# Substitutions in an antibody Fv against an Orrella ATPase with chaperone activity

Target, an ATPase with chaperone activity from Orrella (possibly one domain of it): MSDERQILIPQAFLRLYQHPVSGKPIAPRAWLEERHELCEDFSQLLAQQVQAKVLDLGITRDDALERVARGLDADPAPLSLSAQEISWVKSRVAEILYHG

Starting antibody Fv, heavy chain (VH) and light chain (VL): VH: DVQLQESGPSLVKPSQTLSLTCSVTGDSGIFFILSWIRKFPGNRLEYMGYVYFTGKTFYNPSLKSRISITRDTSKNQYYLDLNSVTTEDTATYYCANGNLYYWGQGTLVTVSA VL: DIVLTQSPATLSVTPGNSVSLSCRASQSVYKHLHWYQQKSHESPRLLIKAVSESISGIPSRFSGSGSGTDFTLSINSVETEDFGMYFCQQSVSYPYTFGGGTKLEIK

A model of the two together, with the target as the first chain:
Amino acid sequence: MSDERQILIPQAFLRLYQHPVSGKPIAPRAWLEERHELCEDFSQLLAQQVQAKVLDLGITRDDALERVARGLDADPAPLSLSAQEISWVKSRVAEILYHG
Amino acid sequence: DVQLQESGPSLVKPSQTLSLTCSVTGDSGIFFILSWIRKFPGNRLEYMGYVYFTGKTFYNPSLKSRISITRDTSKNQYYLDLNSVTTEDTATYYCANGNLYYWGQGTLVTVSA
Amino acid sequence: DIVLTQSPATLSVTPGNSVSLSCRASQSVYKHLHWYQQKSHESPRLLIKAVSESISGIPSRFSGSGSGTDFTLSINSVETEDFGMYFCQQSVSYPYTFGGGTKLEIK
Repeated sequence: MSDERQILIPQAFLRLYQHPVSGKPIAPRAWLEERHELCEDFSQLLAQQVQAKVLDLGITRDDALERVARGLDADPAPLSLSAQEISWVKSRVAEILYHG
Repeated sequence: DVQLQESGPSLVKPSQTLSLTCSVTGDSGIFFILSWIRKFPGNRLEYMGYVYFTGKTFYNPSLKSRISITRDTSKNQYYLDLNSVTTEDTATYYCANGNLYYWGQGTLVTVSA
Repeated sequence: DIVLTQSPATLSVTPGNSVSLSCRASQSVYKHLHWYQQKSHESPRLLIKAVSESISGIPSRFSGSGSGTDFTLSINSVETEDFGMYFCQQSVSYPYTFGGGTKLEIK
């Protein structure tokens, strides 16, 4: 079902990997699909961590989200994510938490 | 900071299974991706595969029927099994993270009768 | 698999001189080309990521250039600690592949 998988990558993620002037992709489609899947899986797991922190510590969702975002900025080397991908992940985690 | 260390036997007989462990210490987090790479005599490097933080794996097609990469998240340990080895599998084996930034020290495995 | 061809296989240099190492890919790897150093009895060390991006803790005498299929690692004013093996690596598709390496040795 390769055609449906092409539709599933959000434009905001695709724009991370487009030439800033020409708009042409700077990576093959299969690579983009793999990077997006990684970043989405990571975002889903982080959102679960935020929800768990809210329950365990009794802090607000915004407080928990800010703590996670600061952790991502501190030393991302173990995550194997680019700075652009980390920025996307932060936005995606917020989206998951406030849209269900 | 993250540290990786390979362990296992240094000598394996042909037709046996080569089994190695990568122990990960330091702040790796729960989103760690672990790769295995080997270096043959003559300085040729081969990417063997990975295990994802969800348990998803990739295996180099050149090895796919013989290789298994698994993990134990409670011990923060990762395992390489390579079945039916021959002398051509003699190499230094490394574990590394997903973007190949952190590397273990490597362990030489000799396959010999 | 994407083949990376490195040249020369061996490069002899007097410390203080500058050198360039070549990596050629069998197909476009875009900017997903990385350089590693491996000294005797050590693990590979990432020097340059994504063609030209610097890595914290790596001396500024290391720099990278190129695009698509042709890439270069440059070392300005080689120091004695720089001798060893140098590998390029692509991350555009799995399996990741490495070049055959260039040995940098003292002249």

Measured binding data played no part here: every structure and every outcome below was computed. Residues are numbered sequentially along each chain.

## The site

The target surface combined a helix carrying Trp31, Glu34, Glu37, Leu38, Asp41, Phe42, Leu45, Leu46 and Gln49 with a loop at Ile26, Ala27 and Pro28, and a second patch from Asp75 to Ser80. It was greasy in places, with acidic side chains set among the hydrophobic ones.

In the starting model, heavy-chain Phe31 and Phe53 covered the helix around Phe42 and Leu45, while heavy Lys56 formed a salt bridge with target Glu37. The third heavy-chain loop met Ala77, Pro78 and Ser80. The light chain held the other end, with Tyr30 on the Ile26 to Pro28 loop and His32 on Trp31.

Each mutant was compared with the current lead, the best design up to that point. The starting antibody was the first lead.

## Heavy chain Y52F

Tyr52, in the second heavy-chain loop (CDR-H2), packed against target Leu38, and its side chain hydrogen-bonded to that residue's backbone. The substitution removed only the hydroxyl. The mutant was predicted to bind more weakly, and the lead was kept. Its modelled complex was too uncertain to read new contacts from, but phenylalanine cannot make the lost hydrogen bond, which may have contributed.

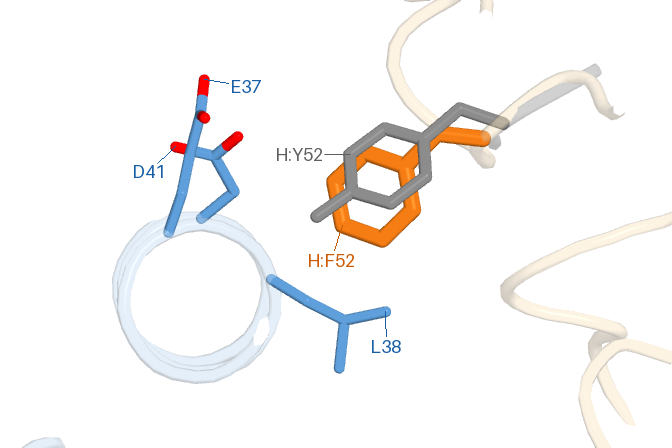
Heavy-chain Y52F, with the old side chain in gray, the new one in orange and target residues Glu37, Leu38 and Asp41 in blue. The close-ups each come from a single predicted structure, whose polar contacts are dashed; the text counts only contacts that most of the models share.

## Heavy chain F53Y

Next door, Phe53 lay against target Leu38, Asp41, Phe42 and Leu45. Tyrosine kept the ring and added a hydroxyl. This mutant, too, was a poorer predicted binder and was not carried forward. Again the model gave no dependable view of the new contacts. One possibility is that a mostly hydrophobic pocket had little room for a larger, more polar ring.

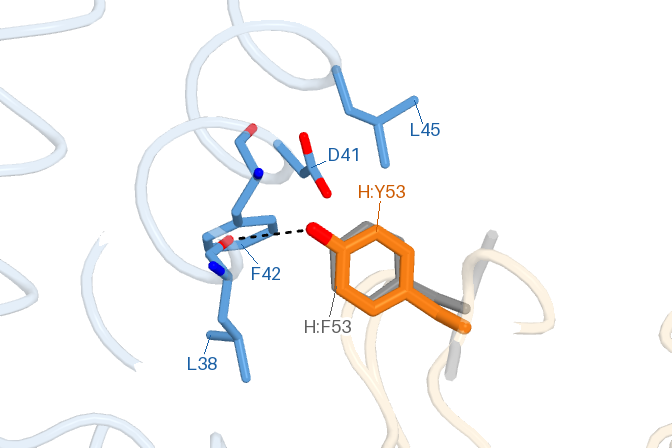
Heavy-chain F53Y beside target residues Leu38, Asp41, Phe42 and Leu45.

## Heavy chain F32P

Phe32, in the first heavy-chain loop (CDR-H1), made only marginal contact with target Pro78. Replacing it with proline gave a mutant that far outperformed the lead in silico and became the current lead. Pro32 packed on target Phe42 and Leu79. Its neighbors shifted as well: heavy Ile30 moved from Gln49 to Phe42, and heavy Phe31 left Phe42 and Leu45 for Pro78. The smaller proline side chain may have let the loop settle differently against the target.

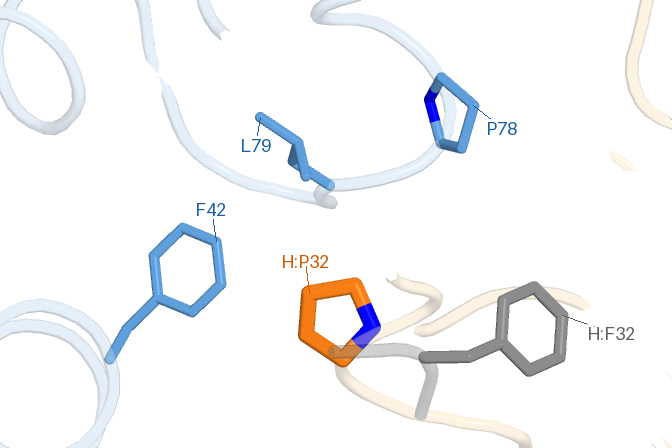
Heavy-chain F32P with target residues Phe42, Pro78 and Leu79.

## Heavy chain Y52M

In the new lead, Tyr52 still packed on target Leu38, though its hydrogen bond was no longer seen. Methionine offered a flexible, nonpolar alternative. Predicted affinity was essentially unchanged, so the lead stayed as it was. Met52 also packed on Leu38, which suggests that one hydrophobic contact could stand in for the other here.

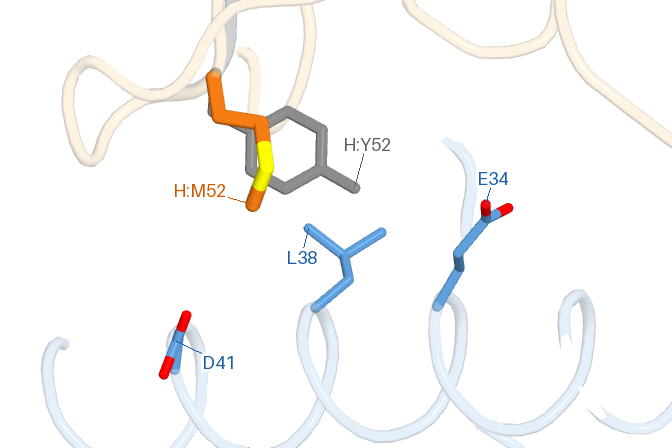
Heavy-chain Y52M near target residues Glu34, Leu38 and Asp41.

## Light chain S91A

Ser91, in the third light-chain loop (CDR-L3), hydrogen-bonded to target Trp31 through its own backbone. Alanine removed the side-chain hydroxyl. The mutant was predicted to bind about as well as the lead, which was retained. The backbone hydrogen bond survived, as expected if the serine side chain was not needed for it. Light His32 lost a hydrogen bond to the backbone of target Ile26, without a clear effect on the prediction.

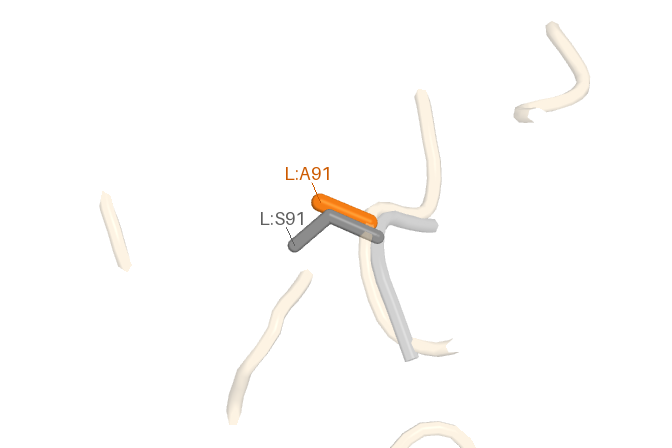
Light-chain S91A, where no target residue is close enough to be drawn.

## Heavy chain F53W

Phe53 now packed on target Asp41, Phe42 and Leu45. Tryptophan is also aromatic, but considerably larger. Predicted affinity fell sharply, and the substitution was dropped. No trustworthy arrangement emerged for the new side chain, so its contacts cannot be described. Excess size is a plausible cause.

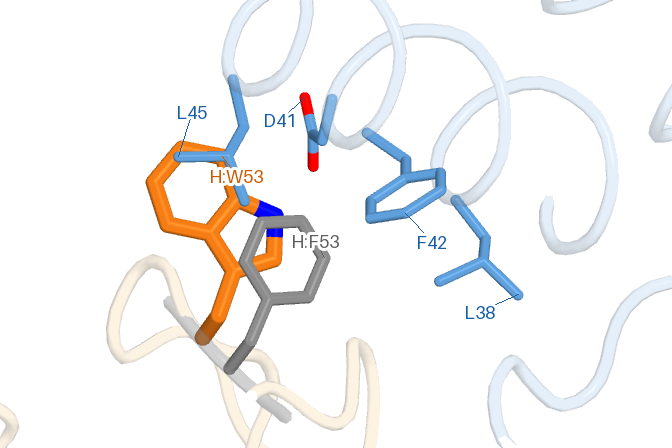
Heavy-chain F53W with target residues Leu38, Asp41, Phe42 and Leu45.

## Heavy chain Y52R

Tyr52 packed on target Leu38, close to the acidic Glu34 and Glu37. Arginine brought a long, positively charged side chain. The mutant was predicted to bind much more tightly, and it replaced the current lead. Arg52 kept the packing on Leu38 and formed salt bridges with both Glu34 and Glu37. Opposite charges probably account for much of the predicted gain.

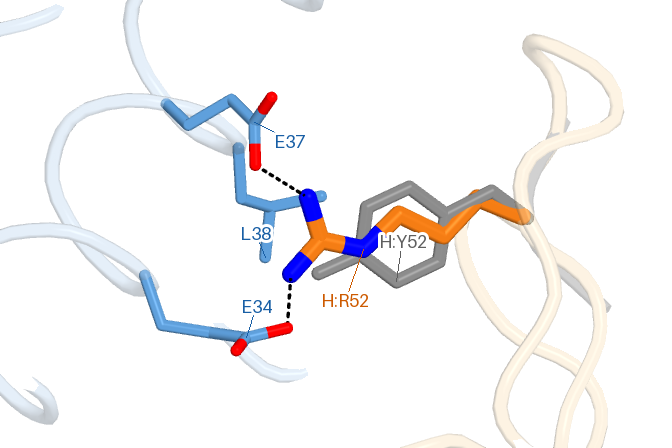
Heavy-chain Y52R with target residues Glu34, Glu37 and Leu38.

## Light chain Y30S

Tyr30, in the first light-chain loop (CDR-L1), covered target Ile26, Ala27 and Pro28. Serine is small and polar. Predicted binding was greatly reduced, and the lead did not change. Ser30 kept only a slight touch on Ile26. New contacts elsewhere, from heavy Arg52 to the backbone of Glu34 and from heavy Tyr101 to Ala77, did not make up for it. Losing a broad nonpolar surface is the likely reason.

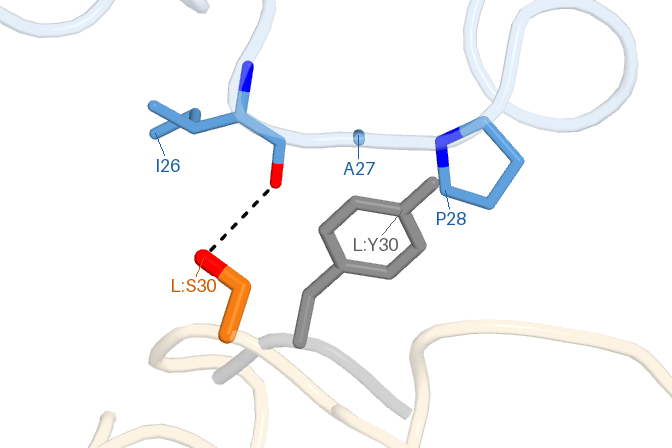
Light-chain Y30S beside target residues Ile26, Ala27 and Pro28.

## Light chain Y94R

Tyr94, in CDR-L3, had only a glancing contact with target Glu34. Arginine introduced a positive charge beside that acid. Predicted binding was nevertheless unchanged, and the lead was kept. Arg94 did pack on Glu34 and form a salt bridge with it, but heavy Arg52 and heavy Lys56 both lost theirs to the same residue. The new charge seems to have competed for a partner already in use.

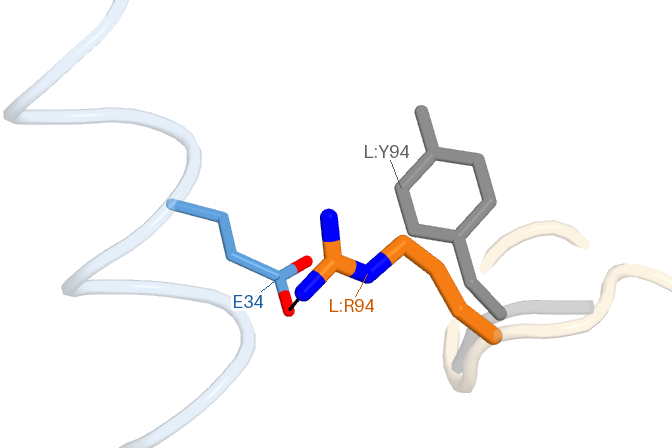
Light-chain Y94R with target residue Glu34.

## Heavy chain I33W

Ile33, in CDR-H1, packed on target Leu38. Tryptophan put a much larger aromatic side chain there. The mutant was a far poorer predicted binder and was set aside. Trp33 reached Arg35, Leu38 and Ser80, and the third heavy-chain loop gained contacts with Ser80 and Ala77, while heavy Lys56 lost its salt bridge with Glu34. More contacts did not mean better predicted binding; the added bulk may have disturbed the fit.

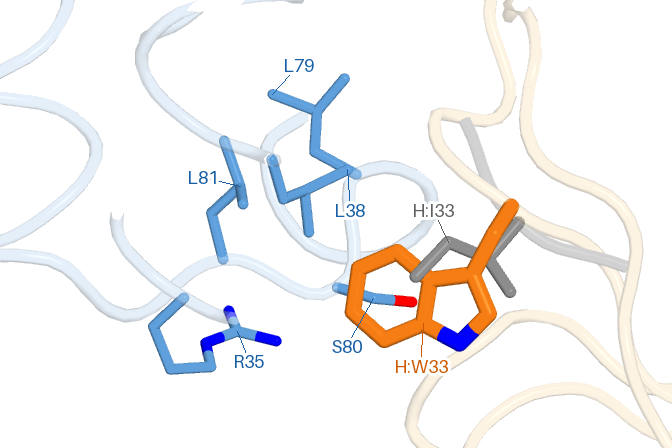
Heavy-chain I33W with target residues Arg35, Leu38, Leu79, Ser80 and Leu81.

## Light chain Y30W

Tyr30 was tested again from its place on target Ile26, Ala27 and Pro28, this time with a larger aromatic replacement. Predicted affinity held level, and the lead remained in place. Trp30 packed on the same three residues, suggesting that either ring could cover this nonpolar loop.

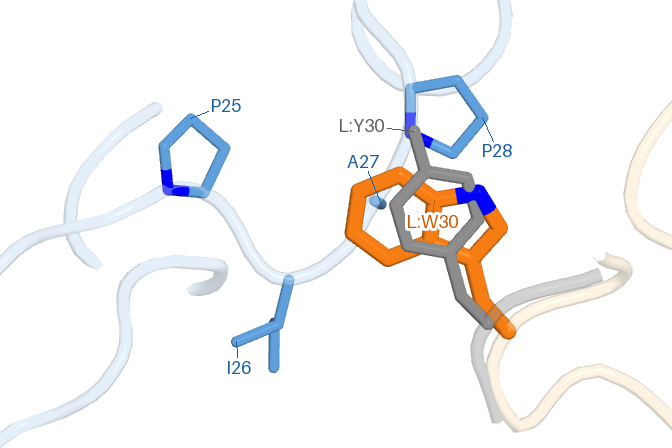
Light-chain Y30W with target residues Pro25, Ile26, Ala27 and Pro28.

## Heavy chain S28D

Ser28, at the edge of CDR-H1, brushed target Asp75 and Pro78. Aspartate added a negative charge near an acidic residue. In silico the mutant performed on a par with the lead, which was not replaced. Asp28 made no lasting contact with the target. Like charges may have discouraged one, but the position appeared to matter little either way.

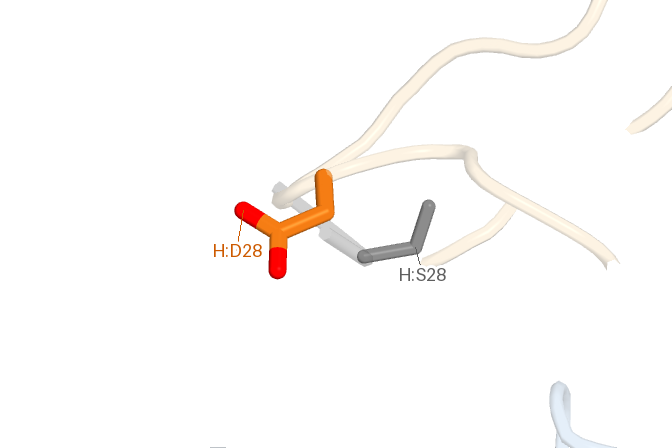
Heavy-chain S28D, with the old binder laid onto the new pose and no target residue close enough to be drawn.

## Light chain Y30L

A third substitution at Tyr30, still packed on target Ile26, Ala27 and Pro28, replaced the aromatic ring with a branched aliphatic side chain. The mutant underperformed the lead in silico and was not adopted. Leu30 held on to Ala27 and Pro28 but lost Ile26. Its smaller surface probably covered the loop less fully.

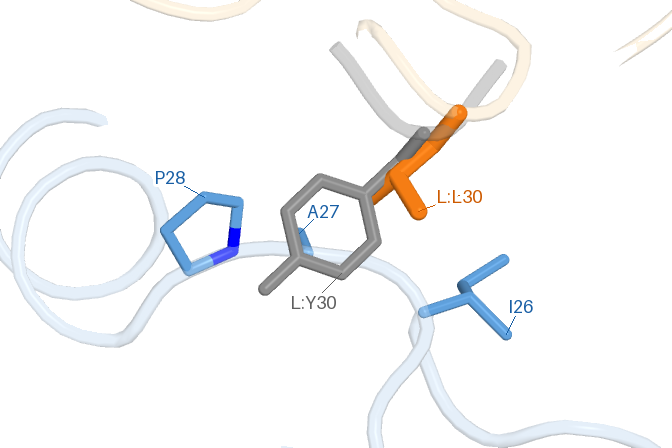
Light-chain Y30L beside target residues Ile26, Ala27 and Pro28.

## Heavy chain F53Y, in the updated lead

The earlier tyrosine substitution was repeated now that heavy residues 32 and 52 had changed. Phe53 packed on target Asp41, Phe42 and Leu45. The mutant was predicted to bind far more weakly, and Phe53 stayed. This time the contacts were visible: Tyr53 kept all three packing partners and added hydrogen bonds to the backbones of Asp41 and Phe42, while heavy Lys56 lost its salt bridge with Glu34. The contacts alone do not explain so large a drop, though the extra size and polarity may have been costly.

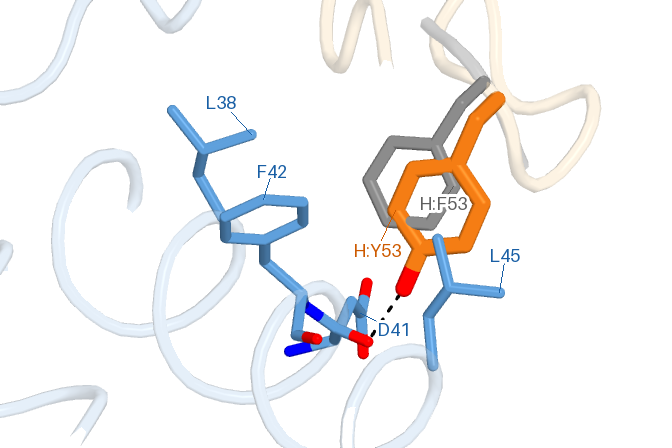
Heavy-chain F53Y in the updated lead, with target residues Leu38, Asp41, Phe42 and Leu45.

## Heavy chain Y50L

Tyr50, in CDR-H2, hydrogen-bonded to target Glu34. Leucine could not make that bond. Even so, predicted binding was unchanged, and the lead was carried on unaltered. Leu50 had no stable target contact, and heavy Lys56 lost its salt bridge with Glu34, but heavy Arg52 gained a hydrogen bond to that residue's backbone. This may have offset part of the loss.

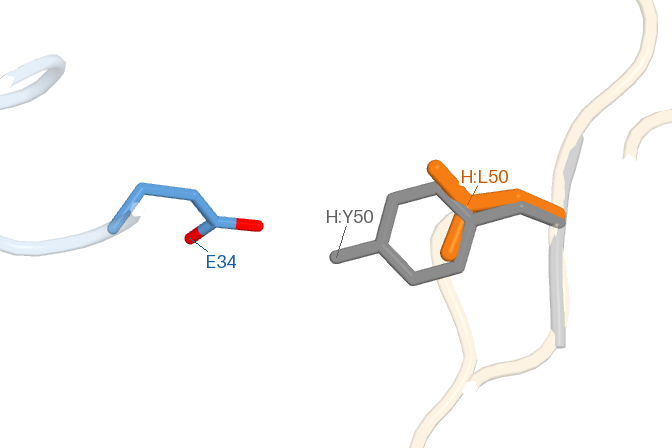
Heavy-chain Y50L with target residue Glu34.

## Heavy chain P32F

This substitution restored the original phenylalanine at a position where proline packed on target Phe42 and Leu79. Predicted affinity fell by a wide margin, and Pro32 was kept. Phe32 touched the same two residues, so its own contacts do not explain the result. Around it, heavy Phe31 lost Pro78, heavy Lys56 lost Glu34 and heavy Asn97 lost a hydrogen bond to Ser80. The bulkier side chain may have displaced its surroundings.

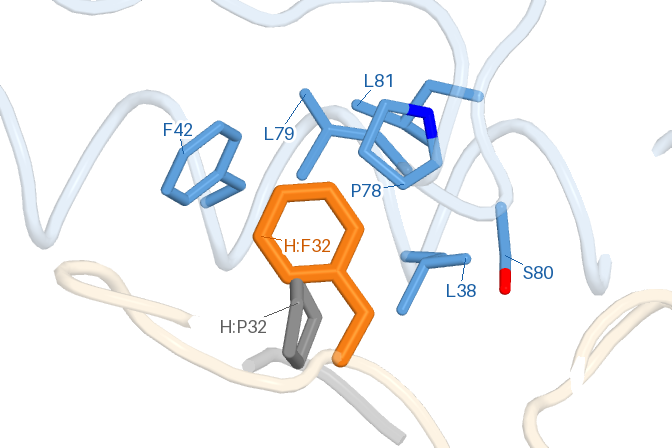
Heavy-chain P32F with target residues Leu38, Phe42, Pro78, Leu79, Ser80 and Leu81.

## Light chain H32F

His32, in CDR-L1, packed on target Trp31. Phenylalanine kept an aromatic ring but made it nonpolar. The mutant was a better predicted binder and became the current lead. Phe32 stayed on Trp31 and added packing on Ala27, a sensible match between hydrophobic surfaces.

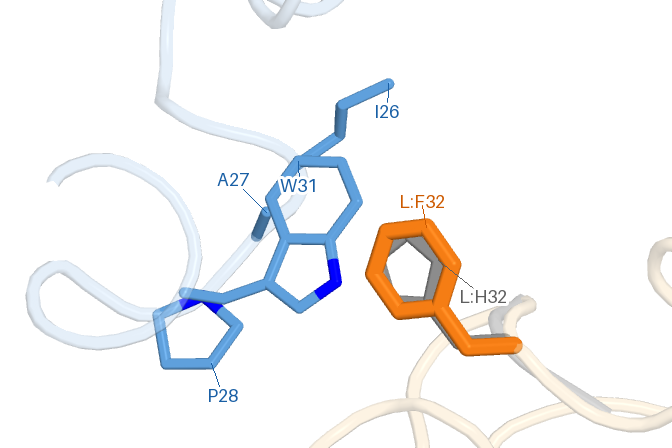
Light-chain H32F with target residues Ile26, Ala27, Pro28 and Trp31.

## The final design

The best design overall carried heavy F32P/Y52R and light H32F, and was predicted to bind much more tightly than the starting antibody.

Final antibody Fv: VH: DVQLQESGPSLVKPSQTLSLTCSVTGDSGIFPILSWIRKFPGNRLEYMGYVRFTGKTFYNPSLKSRISITRDTSKNQYYLDLNSVTTEDTATYYCANGNLYYWGQGTLVTVSA VL: DIVLTQSPATLSVTPGNSVSLSCRASQSVYKFLHWYQQKSHESPRLLIKAVSESISGIPSRFSGSGSGTDFTLSINSVETEDFGMYFCQQSVSYPYTFGGGTKLEIK

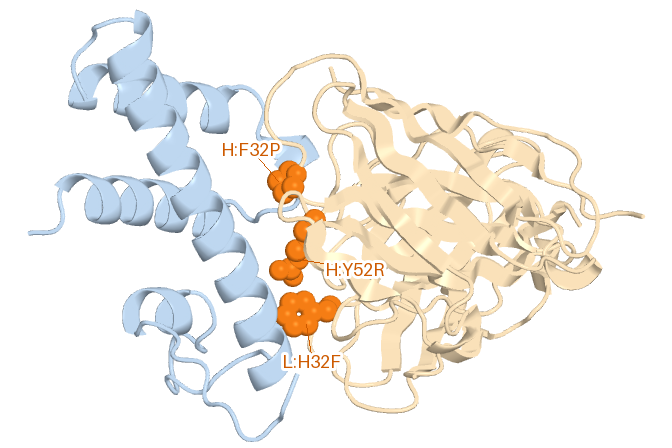
The whole final complex, with the target in pale blue, the binder in pale orange and the side chains that differ from the start as orange spheres.

## What this target wants from a binder

The predictions favor a positive charge at heavy position 52, where arginine can reach target Glu34 and Glu37 while packing on Leu38. Heavy Lys56 serves the same acidic patch, but its link to Glu34 was lost in neutral and harmful mutants alike, so that loss alone is a poor guide. Another positive charge aimed at Glu34, as at light position 94, brought no predicted benefit.

Heavy position 53 favors phenylalanine: tyrosine and tryptophan both did worse, even when tyrosine gained hydrogen bonds. Heavy position 33 suits isoleucine better than bulky tryptophan. At heavy position 32, proline was strongly favored over phenylalanine in both directions of exchange, though the reason remains uncertain.

On the light chain, position 30 needs a broad aromatic side chain over Ile26, Ala27 and Pro28. Tyrosine and tryptophan were equivalent, leucine was worse and serine much worse. Position 32 favors nonpolar phenylalanine against Trp31 and Ala27. Light position 91 works through its backbone, so its side chain tolerated change, as did heavy positions 28 and 50.

In short, the predictions favor matching the acids with well-placed positive charge, covering the greasy loop with aromatic rings, and avoiding extra bulk where the heavy chain already fits closely.